Side-chain choices in a nanobody designed against an ABC transporter domain

The starting design was a nanobody (VHH) modelled against an ABC transporter domain-containing protein from Pseudomonadota.

Target sequence: MRLIARDLAFGYPERPVGRNLNLTVETGEVLCLLGPNGCGKSTLFKTLLGLLSPQGGDVSLGGDALSGLPRAEIARRVAYVPQAQDTAFPYTASDLVLMGRTAHRGVFAAPTRDDRKIAQESLAELGIAELASREVTTLSGGQRQLVLVARAMAQAAPLIVMDEPTASLDFGNQVAVLAEIRKLAARGTGVILSTHDPDQAFAVASRVALMQDGVIVAQGSPPEVLTAARLKAVYGVDVTVERLSGGQTVCVPVYPS

Starting nanobody: EVQLVESGGGVVQPGGSLRLSCAASGFTIGLAAMYWYRQAAGIERELIASIIVSGRTKYVDSVKGRFTISRDNSENTMYLQMNSLRAEDTGLYYCAATTLDSDLLQLAYWGQGTLVTVSS

Folding the sequences together gives this model.
Amino acid sequence: MRLIARDLAFGYPERPVGRNLNLTVETGEVLCLLGPNGCGKSTLFKTLLGLLSPQGGDVSLGGDALSGLPRAEIARRVAYVPQAQDTAFPYTASDLVLMGRTAHRGVFAAPTRDDRKIAQESLAELGIAELASREVTTLSGGQRQLVLVARAMAQAAPLIVMDEPTASLDFGNQVAVLAEIRKLAARGTGVILSTHDPDQAFAVASRVALMQDGVIVAQGSPPEVLTAARLKAVYGVDVTVERLSGGQTVCVPVYPS
Amino acid sequence: EVQLVESGGGVVQPGGSLRLSCAASGFTIGLAAMYWYRQAAGIERELIASIIVSGRTKYVDSVKGRFTISRDNSENTMYLQMNSLRAEDTGLYYCAATTLDSDLLQLAYWGQGTLVTVSS
């Protein structure tokens, strides 16, 4: 399964956000989309998912044009993890995860025994099976984010798009989410995620796309793209990029004195 | 095109009963979480009952035991059976829905409301 955006223009009615965007995501790889807040990452993702119409260019999933696919078919091919936010709705974690199964349900929409089993297995794979009966309003931000990841896993799509999946999480929960992303890719799921943190890209990405002002200014492997010069050009900060003795690369800011 | 249309509101005496309906189009209610909200004059809308994809229901304490939410998937319609009505149940009653797609956009669908007046 492959997602392809070609010469894509995206935005809202009378409000263009980005243009001339080209990218590809394949099963088994992790593509990190980096850029400053407000550069158009969320709008791009909603466009790749068919939740917003392109303003130009096209998107294809598995060789089929997005515009020719019914919503249910898109949902079977690509899942979305939005950035976690507070909700007033009294979902349990199990109820929210089960919502991902609606991509596979027909006109007579009662959840099947298999749907309930998949939802429970998805929670268990993330180590949060104990939360199944808890209302999501009582969960921490990190717990809610893992429940949203479980919903995307229960959808069982070959591709997953994640919008800032670690934002607003403490360090331990950020590591937990990144570890699950690595596991998903290792099982053959294609992942695209947005972040503004270059260290997360070094931790999980096979490829990086650097975005500025609605366009991709560089793509490639993390070391090829995430140079001190490019990070300065995009984020306006001085950094050093260092390789640690375990082979891990980190981005260290140079603080003004 | 998604629409939710409430009906069944009216004037009723205390202790009486009403049945509200919420007819949905543009989505299958069995694939959505569905809600009833109530708004009394000068007060914010409050969630009073919900029925989710699994069929599990939930009620706020003030209506528990008096109101029953249900749905008929063959008619694509949700209901609120309101028994033992009280003056404080007076208000505009809205149905709302979230689907997978609407939740991903952090949106809900809303009806226009139906008025319930409980007066002697």

Nothing was measured in a laboratory: every structure and outcome here is a computed prediction. Residues are numbered sequentially along each chain, not by an antibody scheme.

The nanobody sat against a target loop and the neighboring helices. Binder Y35 and Y37 met F89 of that loop, binder L47 and K58 lay against target P90, and binder A33, Y35 and T98 surrounded target Y91. From CDR1 and CDR2, binder L31 and V53 reached target T102, while L104 and L105 of CDR3 covered target L51. Salt bridges joined binder R56, K58, D101 and D103 to target D95, E135, R71 and R151, respectively. Each mutant was made from the running best, initially this design, and compared with it.

(1) The first mutant combined L31→H in CDR1 with I52→K in CDR2. The leucine had rested against target T102 and R105, and the isoleucine against target D95. The pair was predicted to be very harmful and was dropped. No reliable pose emerged, so contacts could not explain the loss, although both mutations replaced a nonpolar side chain with one that is costlier to bury.

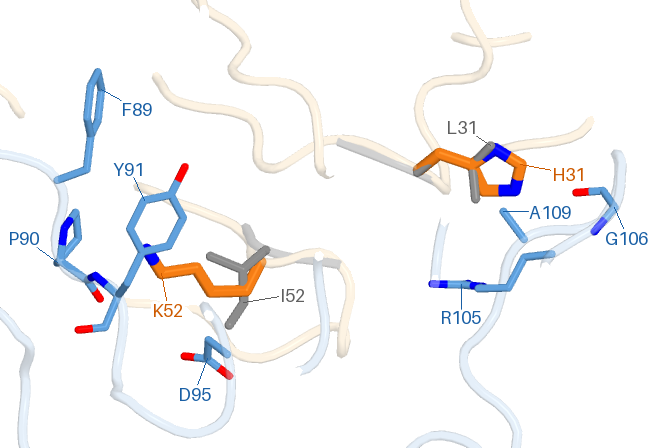
L31→H and I52→K are laid onto the earlier pose near target Y91, D95 and R105, with old side chains in gray, new ones in orange and target residues in blue. In every panel, a dashed line is a polar contact in that particular model; a bond that most other predictions lack is treated as absent in the text.

(2) A33→M in CDR1 and V53→I in CDR2 enlarged two small side chains, which had touched target Y91 and T102, respectively. Together they were predicted to be helpful, and the mutant became the running best. The methionine reached target D95 and M99 as well as Y91, and the isoleucine added target M99 and P111. Binder Q106 gained a hydrogen bond to the backbone of target Q83, while binder T98 lost its bond to target Y91. Fuller packing around target M99 probably contributed, though neither mutation could be credited alone.

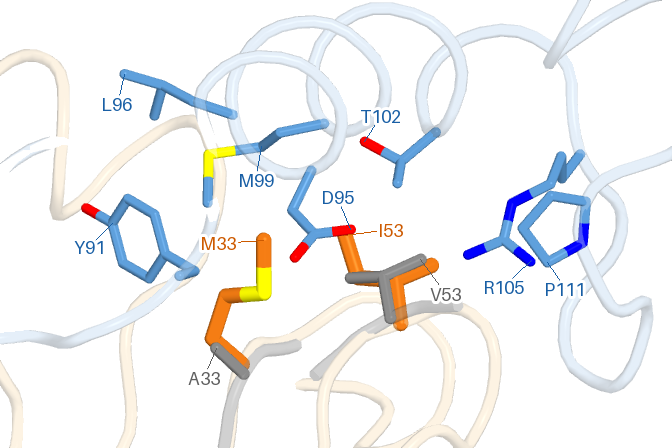
A33→M and V53→I are shown with target Y91, D95, M99, T102 and P111.

(3) Y35→F removed a hydroxyl from the CDR1 ring beside target F89, and D101→W replaced a CDR3 aspartate that touched target L51 and paired with target R71. The combination was predicted to be harmless but no improvement, so the running best stood. The phenylalanine still met target F89, and the tryptophan lay against target L51, R71 and I74. This new packing may have offset the loss of the salt bridge and of contacts made by binder L104, L105 and Q106.

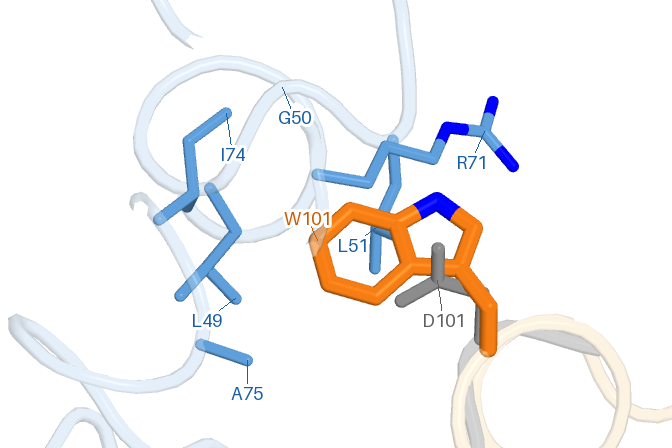
D101→W is shown beside target L51, R71 and I74.

(4) In CDR3, Q106→W replaced a glutamine that lay against target Q85 and hydrogen-bonded both to it and to the backbone of target Q83. This single mutation was predicted to be very harmful and was not kept. The nanobody could no longer be placed with confidence. A rigid indole may have needed more room than the slender, flexible glutamine.

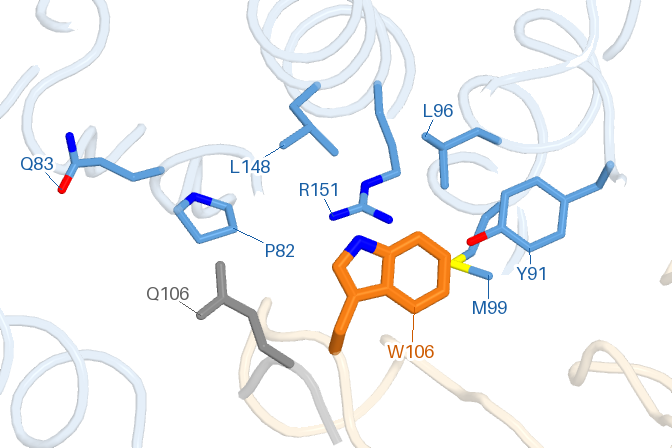
Q106→W is laid onto the earlier pose among target P82, Q83, Y91 and R151.

(5) G30→D in CDR1 came with D103→Y in CDR3. The glycine backbone had hydrogen-bonded to target R105, while the aspartate had touched target M99 and formed a salt bridge with target R151. Predicted to be very harmful, the pair was set aside. There was no dependable pose to inspect. Losing the charge opposite target R151 was a plausible cause, but so was restricting the backbone at binder position 30.

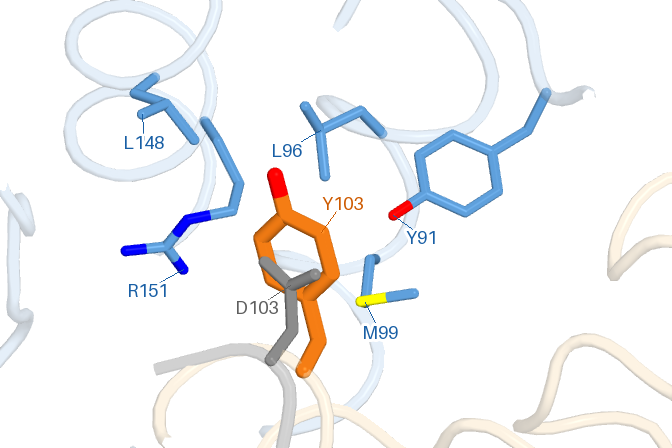
D103→Y is shown with target Y91, M99 and R151.

(6) T99→P and D103→L both fell in CDR3. The threonine had only grazed target M99, whereas the aspartate had leaned on that residue and paired with target R151. This mutant was discarded, its mutations predicted to be very harmful, and its placement was uncertain. Leucine, like tyrosine, cannot balance an arginine's charge, although the proline could also have distorted the loop.

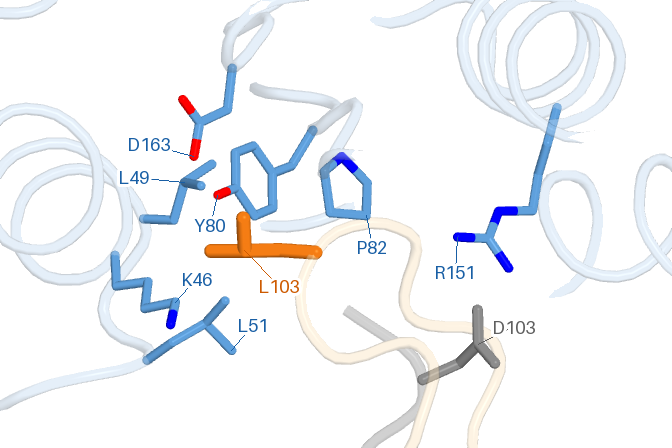
D103→L is laid onto the earlier pose near target Y80, P82 and R151.

(7) Q106→Y exchanged the glutamine that bonded to target Q83 and Q85 for a ring bearing a hydroxyl. It was predicted to be very harmful, leaving the running best unchanged. As with tryptophan, no trustworthy pose was found, suggesting that a hydrogen-bonding group could not make up for aromatic bulk here.

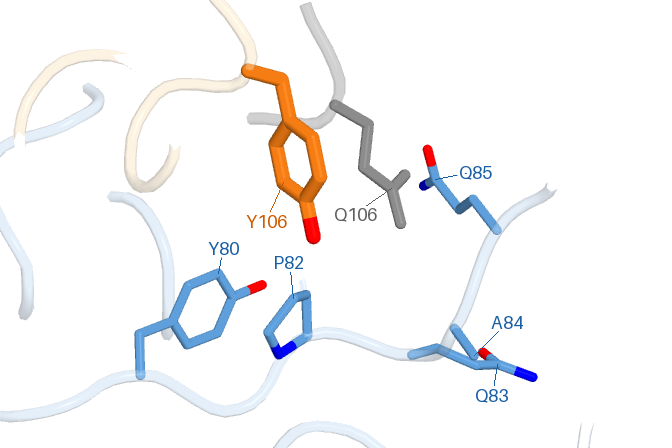
Q106→Y is shown beside target P82, Q83 and Q85.

(8) G30→L was paired with I53→D. The glycine had bonded through its backbone to target R105, and the isoleucine had nestled among target M99, T102 and P111. The two were predicted to be very harmful and were rejected. Without a credible pose, the cause remained open. A carboxylate would probably suit that largely nonpolar patch poorly, but the glycine had been lost as well.

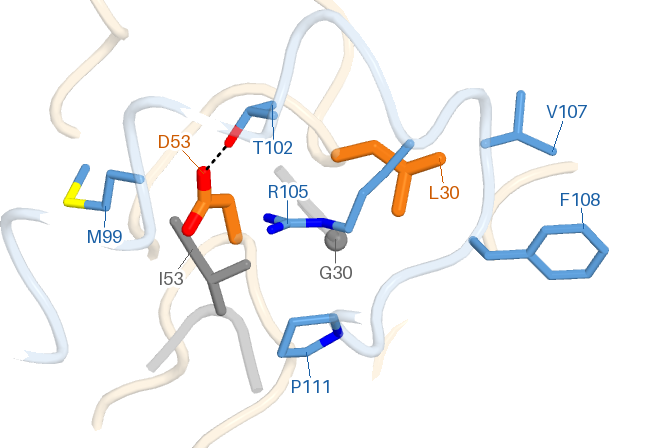
G30→L and I53→D are shown with target M99, T102, R105 and P111.

(9) Y35→K put a flexible, charged chain in place of the CDR1 ring against target F89. The mutation was predicted to be very harmful, and tyrosine stayed. The lysine still touched target F89, but binder Y37, L47 and I53 lost their contacts with target F89, P90 and T102, respectively. New contacts from binder T28, L31 and I52 did not compensate. Since phenylalanine had been tolerated in mutant 3, the ring probably helped seat the target loop against the framework.

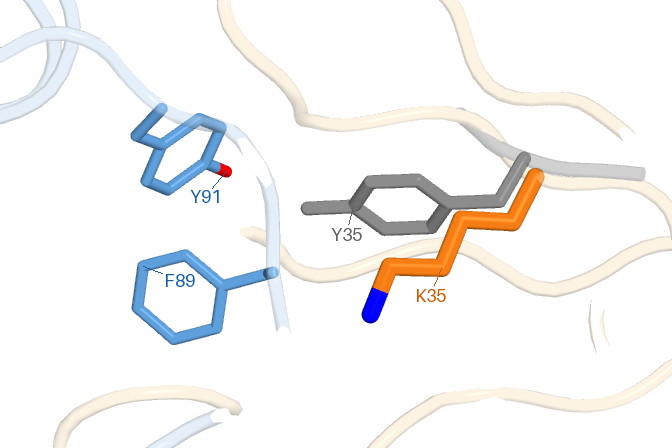
Y35→K is shown with target F89 and Y91.

(10) I53→F enlarged the side chain facing target M99, T102 and P111, while Q106→G removed the one bonded to target Q83 and Q85. The pair was predicted to be helpful and was carried into the running best. The phenylalanine kept the isoleucine's contacts and added target L98, whereas the glycine scarcely reached target Q85. Better filling of the nonpolar patch, greater freedom in CDR3, or both could explain the gain. The glutamine's hydrogen bonds appeared dispensable, at least in this combination.

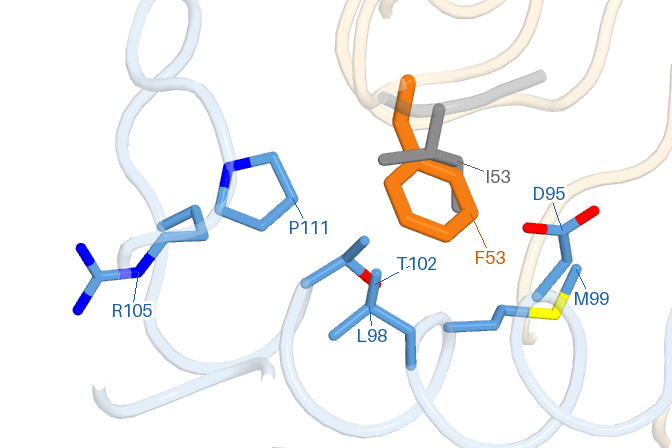
I53→F is shown among target L98, M99, T102 and P111.

(11) G106→V added a branched side chain where glycine had just brushed target Q85. The change was predicted to be very harmful, so glycine was retained. The pose shifted, leaving the valine in faint contact with target T87 and F89. Binder M33 gained target L96, but binder T98 left target F89, and binder D103 lost both its hydrogen bond to target Y91 and its salt bridge to target R151. Branching next to the backbone, which glycine and glutamine both lack, may have disturbed the shape of CDR3.

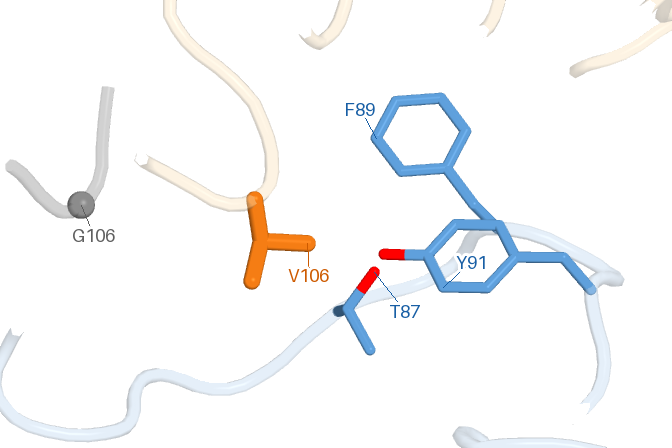
G106→V is shown near target T87, F89 and Y91, with the old binder laid onto the new pose.

(12) I52→L and G106→E altered the isoleucine against target D95 and the glycine near target Q85. This combination was predicted to be very harmful and went no further. It gave no reliable pose to interpret. An extra negative charge close to binder D103 might have unsettled CDR3, but an effect of the leucine could not be excluded.

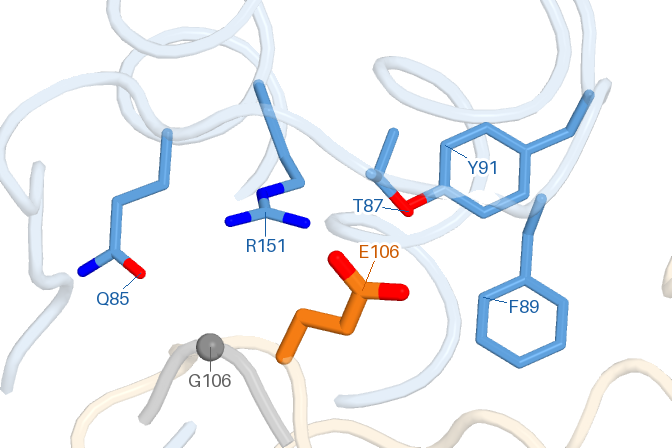
G106→E is laid onto the earlier pose near target Q85, F89 and R151.

(13) I52→F placed a ring in CDR2 where isoleucine had met target D95. On its own it was predicted to be helpful, giving a new running best. The phenylalanine spanned target P90, Y91 and D95. Binder F53 gained target R105 and A110 while leaving target M99, and binder S54 traded contact with target P111 for a backbone hydrogen bond to target R116. Binder M33 lost target D95. The broad ring probably covered the target loop better, since aromatic faces pack well against proline and tyrosine.

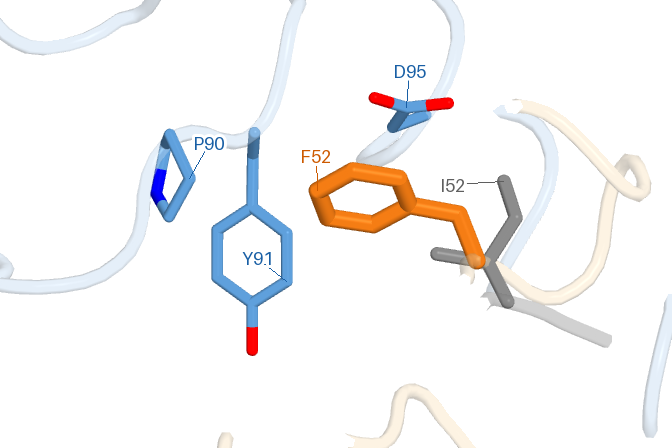
I52→F is shown with target P90, Y91 and D95.

(14) In CDR1, L31→N changed the leucine against target T102 and R105, and Y35→G removed the ring against target F89. The pair was predicted to be harmful and was not adopted. The asparagine still touched target T102 and hydrogen-bonded to target R105, but the glycine hardly met target F89. Binder M33 and Y37 found new contacts, while binder F53 and S54 lost those gained in mutant 13. The missing ring was a likely cause, consistent with mutant 9, though the asparagine may have contributed.

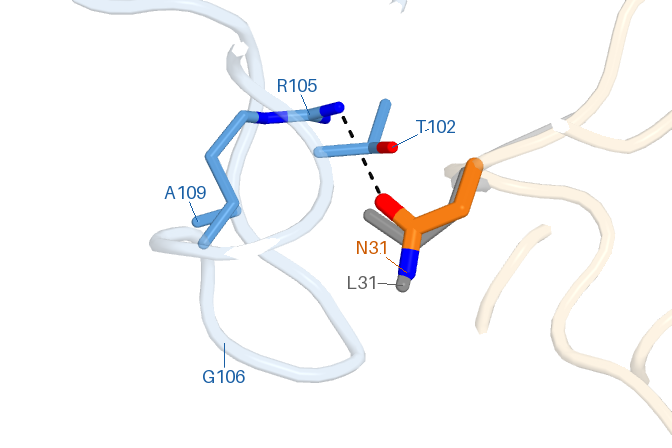
L31→N is shown beside target T102 and R105.

(15) F53→W enlarged the CDR2 ring lying among target L98, T102, R105, A110 and P111. It was predicted to be harmless, with no clear gain, and phenylalanine stayed. The tryptophan kept those contacts, reached target R101 and hydrogen-bonded to the backbone of target A109. The added contacts did not explain the level outcome; perhaps phenylalanine already covered the useful surface.

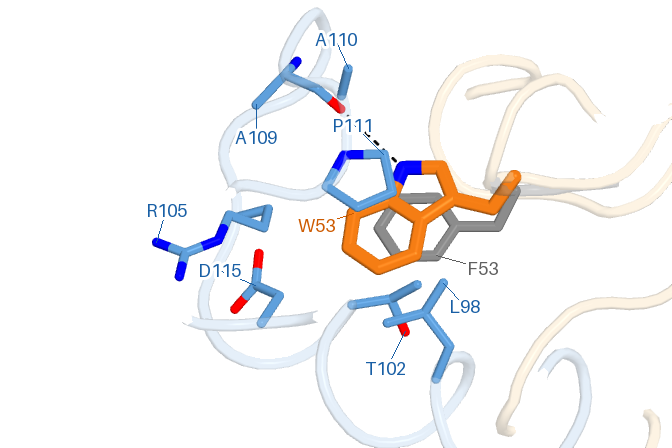
F53→W is shown among target L98, T102, R105, A109 and P111.

The best design overall was mutant 13, which carried A33→M, I52→F, V53→F (by way of isoleucine) and Q106→G. Its interface was modelled with confidence and predicted to be far better than that of the start.

Final nanobody: EVQLVESGGGVVQPGGSLRLSCAASGFTIGLAMMYWYRQAAGIERELIASIFFSGRTKYVDSVKGRFTISRDNSENTMYLQMNSLRAEDTGLYYCAATTLDSDLLGLAYWGQGTLVTVSS

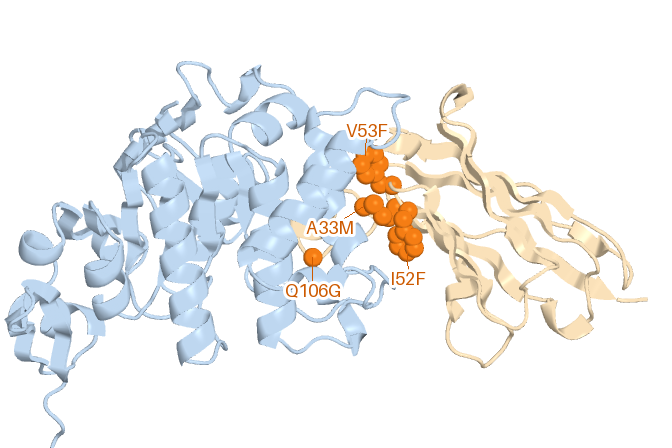
The whole final complex is shown with the target in pale blue, the binder in pale orange and the side chains that differ from the start as orange spheres.

Against this target, the predictions favored broad nonpolar packing over the F89 to Y91 loop and the patch around L98, M99, T102 and P111. On the binder, that meant an aromatic ring at 35, phenylalanine at 52, phenylalanine or tryptophan at 53 and, on the evidence of a paired mutation, methionine at 33. The favored designs also kept the CDR3 leucines and the salt bridges from binder R56, K58 and D103, whereas the one from binder D101 appeared replaceable. Binder position 106 accommodated glycine or glutamine.

The predictions most clearly disfavored aromatic rings or valine at binder 106 and lysine at binder 35. With less certainty, because the mutations came in pairs, they also argued against replacing binder G30, L31 or D103, and against placing a charge at binder 52, 53 or 106.